Side-chain swaps in a minibinder against phosphoesterase HXTX

The target is phosphoesterase HXTX from Bacillota, possibly one domain of a larger protein. The site spans exposed strands and the helices and loops beside them, mixing hydrophobic side chains with charged groups and accessible backbone.

Target sequence: MKRAIILFPSFDNINIINRIREKYDPLANCIGPHITIVFPFDSDISIDDLKSHFNKVLKGTKRFNVQLKHFTGDYRDGYLFLNVKKGNDNIIELHDKLYSGILERFLLRKITYCPHLTVGRLHQQIEFDKALDELSCYDESFEIVIDKISVENIDDIEHSTIEFSFDLD

Starting binder, 71 residues: MSKYERYYKELQVRMYLMYRYSERYQEKAEEMLEDEDLLGDFVDFIEDNYDLDDLNAKEFKDVFEEFVDSL

Predicted structure:
Amino acid sequence: MKRAIILFPSFDNINIINRIREKYDPLANCIGPHITIVFPFDSDISIDDLKSHFNKVLKGTKRFNVQLKHFTGDYRDGYLFLNVKKGNDNIIELHDKLYSGILERFLLRKITYCPHLTVGRLHQQIEFDKALDELSCYDESFEIVIDKISVENIDDIEHSTIEFSFDLD
Amino acid sequence: MSKYERYYKELQVRMYLMYRYSERYQEKAEEMLEDEDLLGDFVDFIEDNYDLDDLNAKEFKDVFEEFVDSL
């Protein structure tokens, strides 16, 4: 069973992100705008064990404000990102708490976790450069209170369904 | 700036350093991703002269090139 743990920030102005993703994100029809906390992993962990893990490591964890603003990208892999400007520390704390106990073995220790919201992936360098130049003109702020964390199931064609959500205090 | 606040600023800089630069600056961006002292020096430069939270990718690129040219 392939799962990931993610935030689905339902910004009031999310339609701006959805339009960008329609242009540039091959996954736009597979999953909504999101921030990944625990990357996709294969396991036979039961839903009850995973819920117990959440209750243990996130007990008393407060909801928090986030601000996303300004676009950038990774030219090597062709990813386009919306940056987290505020709430990085809160998101990193969730990441670190969740990657403990029964999930610790799935942590990719060789990479630095940088919270972000992917808005596209373009393999052609000319298309990537043009898209990023266009996106660099956006000055829109995307702000919300993060009050829940979702566990998704990911099928063989990358379609996502929510298995359960955990509410923050 | 506290050590914890500095860590989160460094992560924001890392996201911008993945941007495409010309060959000279691209090599320095890749070097900076592997060199915590150089990254820290650049964060100091940004915080002394700019406001990282207000920089978009294009503005960040100009600031990064200014820093590299000053080395």

The binder's first helix initially lies across target T72, F81, I92 and C114. The following loop reaches target G73, Y75 and D129, the second helix also meets target Y75, and a later loop rests beside target H70. All structures and binding outcomes here are computed, and none comes from an assay.

Each design is made from the current lead, the best one so far. Residues not labelled as the target's belong to the binder.

1. Y19Q is flagged as probably far tighter than the starting design. In the loop after the first helix, tyrosine leans on target L132 while its backbone hydrogen-bonds to that of target G73. Glutamine keeps the bond and gives up the L132 contact. Meanwhile, R20 gains a hydrogen bond to target Q125 and L11 reaches target C114, so shedding the bulky ring may let neighbours settle better. This design becomes the current lead.

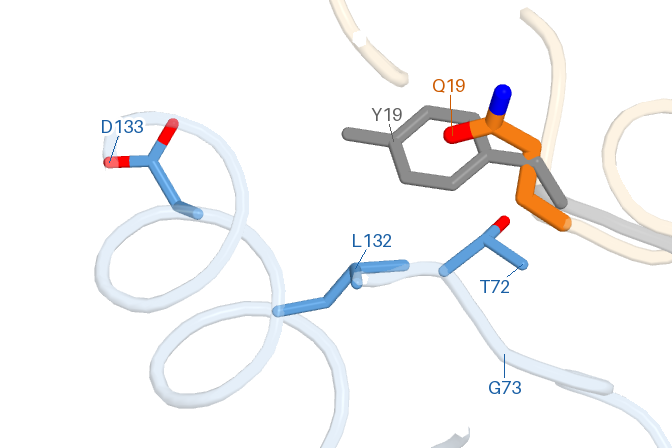
Y19Q beside target G73 and L132, with the old side chain gray, the new one orange and target residues blue. Each close-up shows one of several predicted models, with close polar atoms joined by dashes; the text goes by what most predictions agree on, which may be fewer bonds.

2. Should Y4R and N56K be made, recognition of the target is predicted to deteriorate. In the first helix, Y4 has no steady partner, and arginine only grazes target D89 and E93. At loop position 56, lysine stays against target H70 and reaches target D139, but lacks asparagine's hydrogen bond to the backbone of target S136. Q12 also loses its bond to the backbone of target V84. Placing positive charges near acids apparently fails to repay these losses, and neither swap is kept.

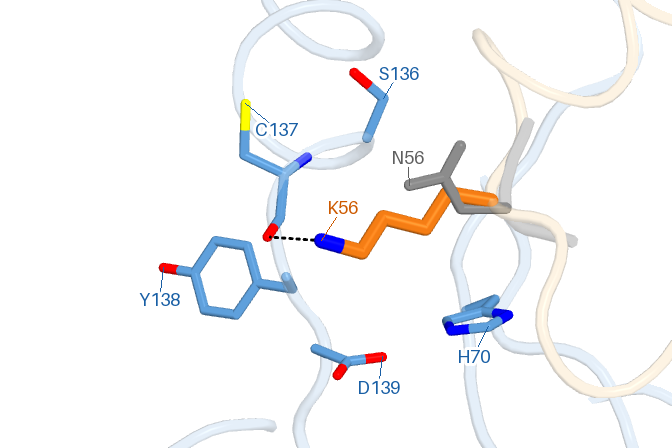
N56K with target H70, S136 and D139.

3. The L52D design, set against the current lead, is a much weaker predicted binder. This loop leucine only brushes target K85, yet with aspartate the binder cannot be placed reliably. So faint a contact does not explain the result, though a new charge might disturb the binder's own loop. Leucine stays.

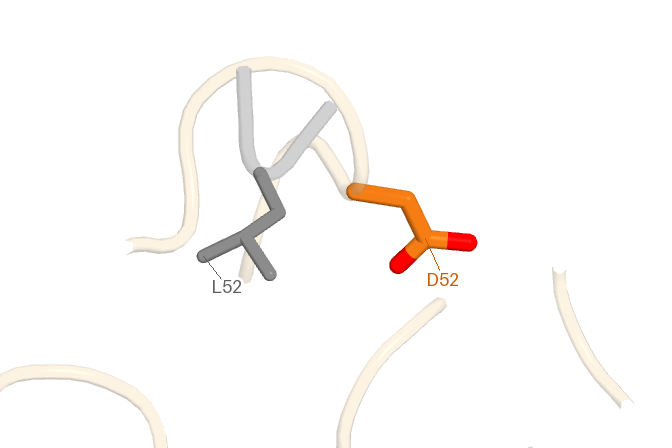
L52D, with no target residue near enough to draw.

4. For predicted binding, M15N with R20I is strongly detrimental. M15, in the first helix, nestles among target T72, F81, C114 and H116. The shorter asparagine retains only F81 of these and adds a hydrogen bond to target N83. In the loop, isoleucine scarcely reaches target Y75 and loses arginine's salt bridge to target D129 and hydrogen bond to target Q125. Either swap could be responsible, and both are dropped.

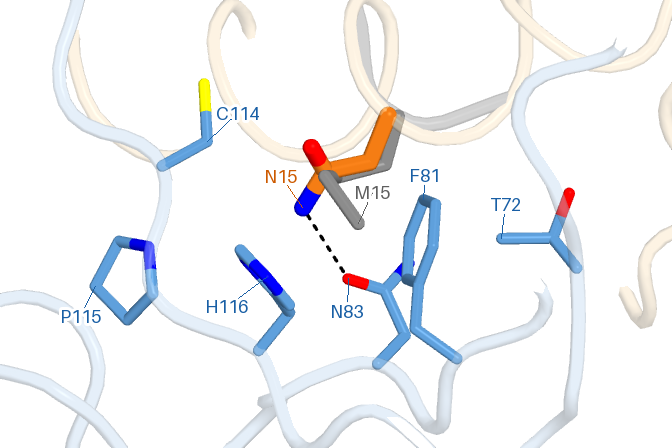
M15N among target F81, N83, C114 and H116.

5. With L11R, M15N and L55I, predicted affinity rises relative to the current lead. In the first helix, R11 preserves leucine's contacts with target I92 and C114, extends to target T112 and hydrogen-bonds to the backbone of target Y113. Arginine's hydrocarbon stem and polar tip plausibly suit this mixed surface. N15 trades some packing for bonds to target N83 and the backbone of target P115, while I55 keeps the loop's backbone bond to target H70. All three carry forward, though this comparison cannot divide the credit.

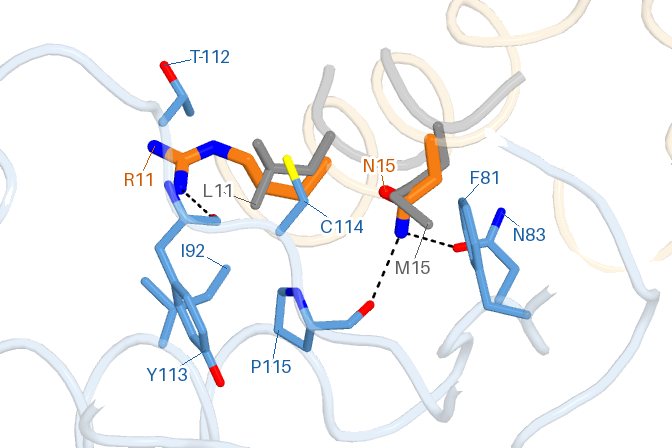
M15N and L11R with target F81, N83, I92, Y113 and C114.

6. Y8F, M18N and E30L together are probably far looser than the current lead. Beforehand, Y8 meets target N88 and D89, M18 lies against target D74 and pairs its backbone with that of target Y75, and E30 in the second helix skims the same tyrosine. No dependable complex emerges afterwards, so the effects of losing a hydroxyl, a long nonpolar chain and a charge cannot be separated. None is kept.

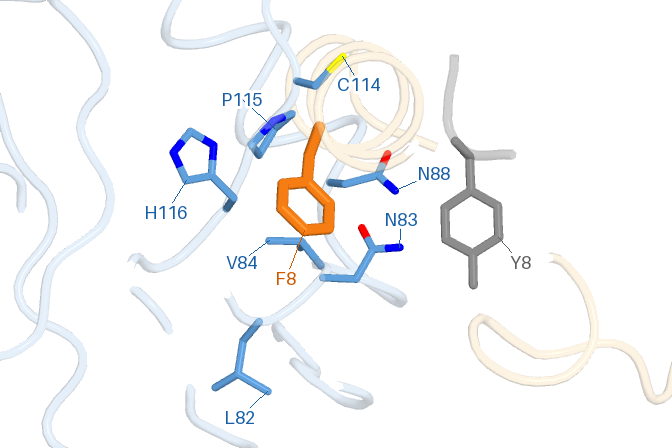
Y8F laid onto the earlier design's pose, near target N83, V84 and N88.

7. Should R11F and R14F be made, recognition is expected to deteriorate sharply. Both first-helix positions still touch target T112 and C114, and F11 still meets target I92. However, phenylalanine cannot supply the hydrogen bond to target Y113, and both positive charges vanish. Covering this patch with rings seems insufficient, and the arginines stay.

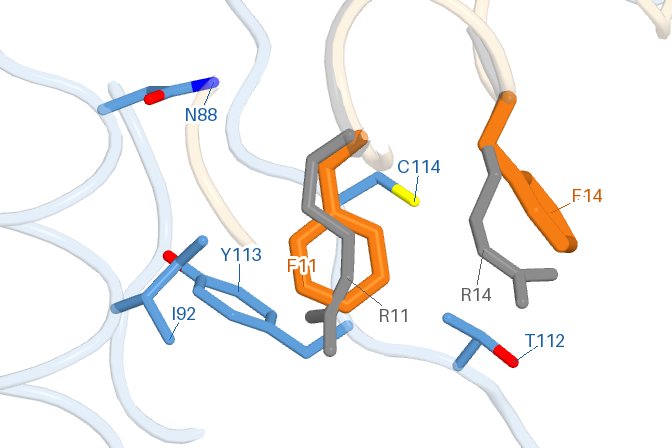
R11F and R14F against target I92, T112, Y113 and C114.

8. The R11L design, set against the current lead, is a far weaker binder in the prediction. Leucine holds target I92 and C114 but loses target T112 and the bond to target Y113. R14 also comes away from target T112 and C114. This lone reversal isolates the value of R11, which probably lies in its reach and polar end. Arginine is retained.

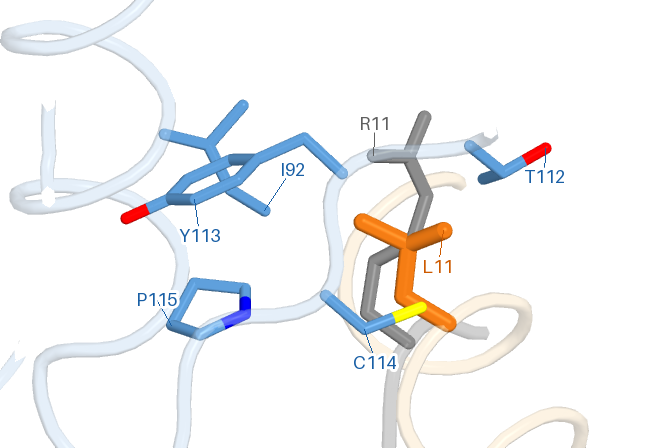
R11L beside target I92, T112, Y113 and C114.

9. For modelled binding, Y4Q with N15M is beneficial. Position 4 remains peripheral, just brushing target E93. Methionine gives up asparagine's hydrogen bonds but again spans target F81, C114 and H116. Along the helix, Y7 gains a bond to target D96, and Q12 shifts its bonding from target N83 to the backbone of target V84. Fuller nonpolar packing is a plausible cause, although neither swap is tested alone. Both enter the current lead.

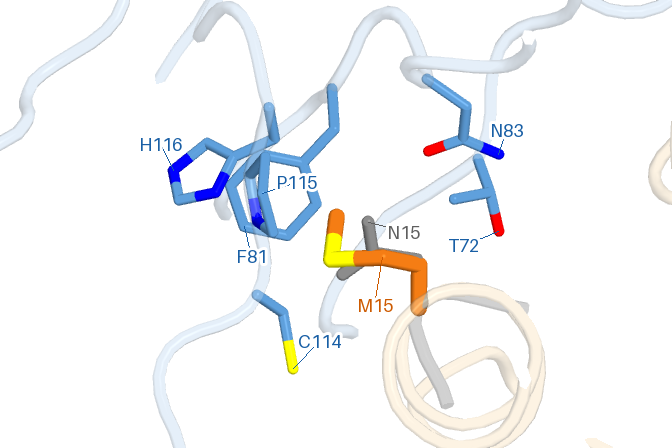
N15M among target F81, N83, C114 and H116.

10. With M18H and I55H, computed affinity falls steeply, and the binder finds no trustworthy placement. In the current lead, M18 bonds to target Y75 and I55 to target H70 and K85, all through the binder's backbone. Histidine has the same backbone, so its polar ring may instead upset the packing that positions these segments. Both swaps are discarded.

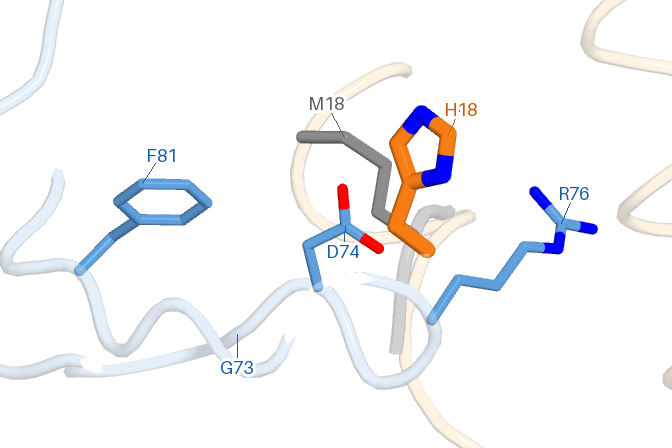
M18H laid onto the earlier design's pose, near target D74, R76 and F81.

11. Y16Q, L52Q and N56L are flagged as probably much looser than the current lead. Before the swaps, Y16 in the first helix rests on target T72 and hydrogen-bonds to target N83 and K85. The backbone of L52 also bonds to that lysine, and N56 touches target H70. The new arrangement is too uncertain to read, but disruption around target K85 is one possibility. The current lead stands.

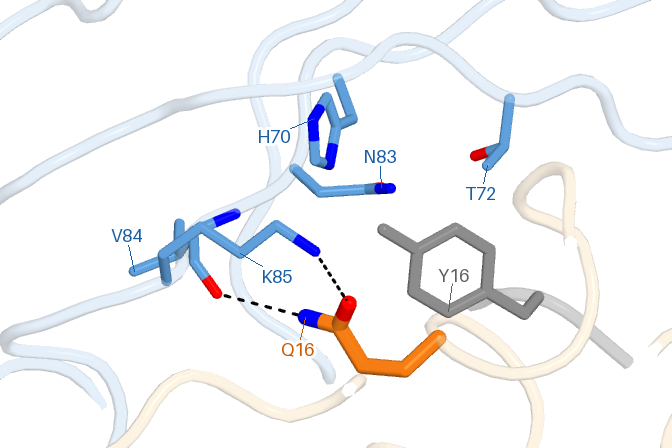
Y16Q with target T72, N83 and K85.

12. Should M15N, Y16F and M18N be made, predicted recognition deteriorates greatly. N15 bonds to target N83 but leaves target C114 and H116. F16 still covers target T72, yet without a hydroxyl it loses the bonds to target N83 and K85. N18 preserves methionine's contacts and adds a bond to target R76, while Y7 loses target I92 and D96. The new bonds apparently cannot offset the losses along the helix, and nothing carries forward.

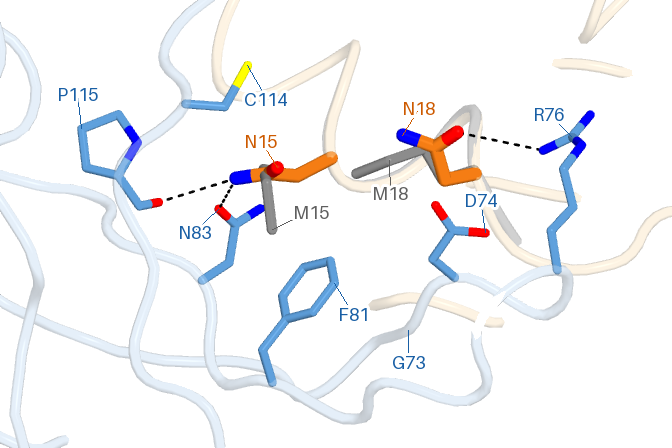
M15N and M18N with target D74, R76, F81 and N83.

13. The design with M15N, Q19Y and N56S is expected to bind far more weakly than the current lead. It shortens the side chains facing target F81 and H70, and restores the ring beside target G73. Its modelled position is unreliable, so new contacts are unknown. Design 1 makes Y19 a suspect without clearing the other swaps. All are dropped.

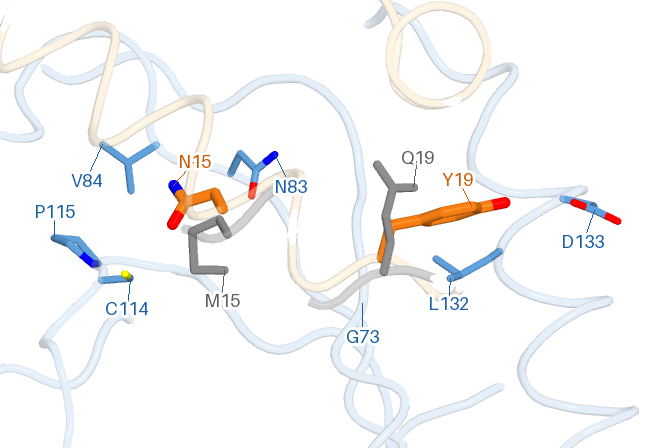
M15N and Q19Y with target G73, N83, C114 and L132.

14. For predicted binding, combining Q12L, Q19Y and R20P is severely detrimental, and no convincing complex forms. In the first helix, leucine cannot reproduce glutamine's side-chain bonds to the backbone of target V84 and K85. Proline removes the charge that pairs with target D129 and, next to a bulky tyrosine, may distort the loop. The current lead is unchanged.

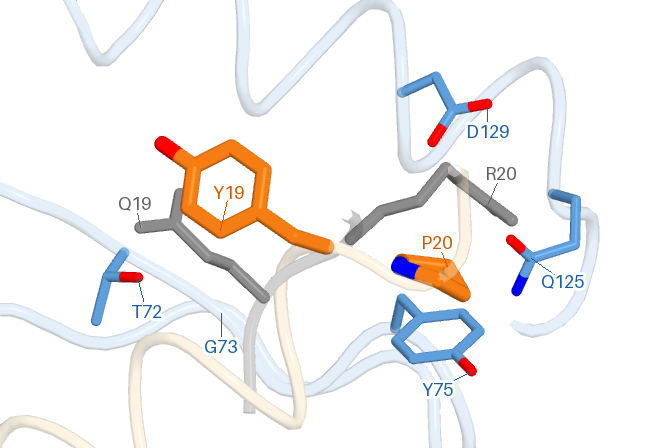
Q19Y and R20P laid onto the earlier design's pose, near target G73, Y75, Q125 and D129.

15. With Q12L, M18Y and E30N, expected affinity falls. L12 lies against target N83 and K85 in place of bonding to the target's backbone. Y18 keeps methionine's contacts. N30 exchanges a salt bridge with target R76 for a hydrogen bond and loses its bond to target Y75. Y7 and Y8 lose bonds too, suggesting a thinner polar network as the cause. None of the swaps is adopted.

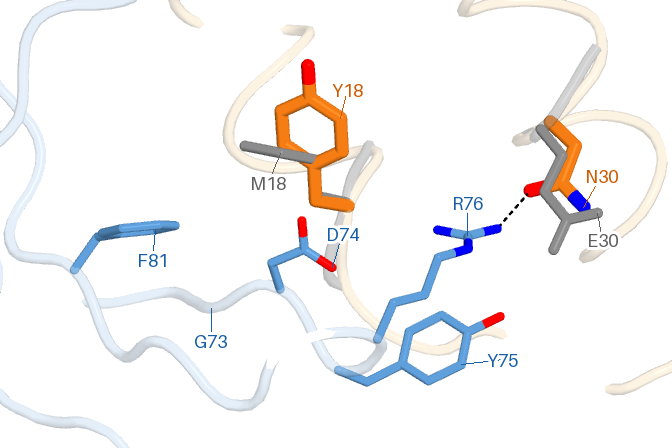
M18Y and E30N beside target D74, Y75 and R76.

16. M15L, Y16F and I55L are probably far looser than the current lead. Branched L15 touches target F81, N83 and C114 but misses target H116. F16 meets target H70 and T72 without tyrosine's hydrogen bonds, while L55 preserves the backbone bonds. As in design 12, Y7 loses target I92 and D96, hinting that positions 15 and 16 help seat the helix. The swaps are set aside.

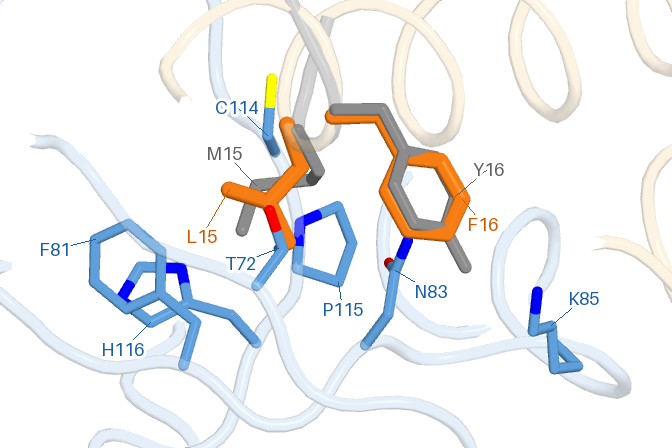
M15L and Y16F with target T72, F81, N83, K85 and H116.

17. Should M15N, M18N and R20E be made, recognition is predicted to deteriorate badly, leaving no reliable bound structure. Two methionines become short polar residues, and a negative charge replaces the partner of target D129. Lost packing and charge repulsion are reasonable guesses. The current lead remains.

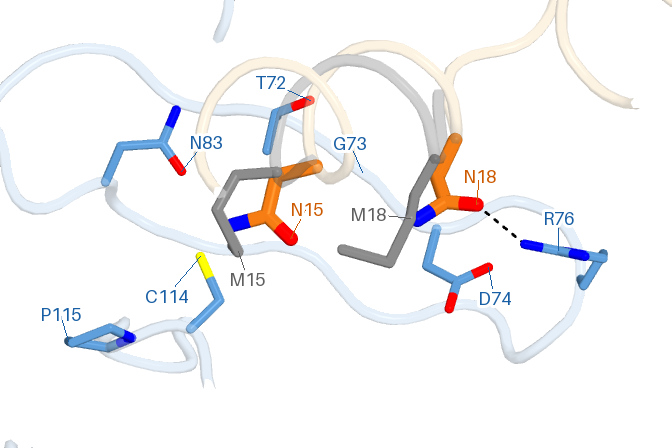
M15N and M18N with target D74, R76, N83 and C114.

The best overall is design 9, which carries Y4Q, L11R, Y19Q and L55I relative to the start. It is predicted to bind far better than the starting design, and its interface is modelled with confidence.

Final sequence: MSKQERYYKERQVRMYLMQRYSERYQEKAEEMLEDEDLLGDFVDFIEDNYDLDDINAKEFKDVFEEFVDSL

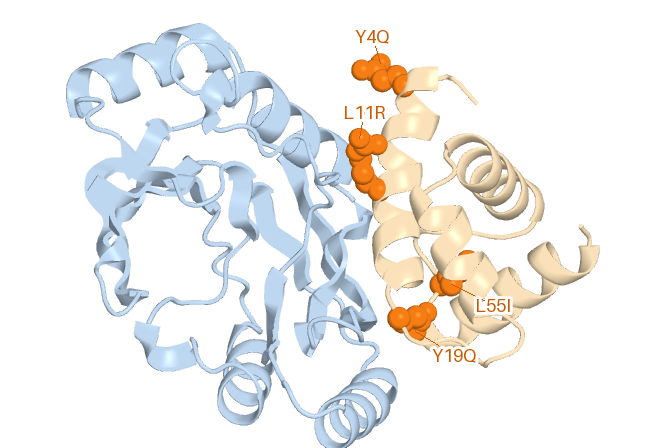
The whole final complex, with the target pale blue, the binder pale orange and side chains that differ from the start as orange spheres.

The predictions favor an interface carried by the first helix and the loop after it. Single swaps give the clearest preferences: arginine over leucine at 11, reaching across target I92, T112 and C114; glutamine over tyrosine at 19; and leucine over aspartate at 52.

Combined swaps suggest, less firmly, a flexible methionine at 15 against target F81, C114 and H116, and hydrogen-bonding Q12 and Y16 along target N83 to K85. They also support keeping M18 beside target D74, with R20 and E30 opposite the complementary charges of target D129 and R76. Y7 and Y8 extend the interface over the target helix around I92, while Q4 and I55 have no separately demonstrated benefit.

The predictions discourage paired aromatic rings at 11 and 14, and combinations that strip the polar groups from 12 or 16 or break the salt bridges. They also favor caution at position 52, where a residue with little target contact still matters greatly.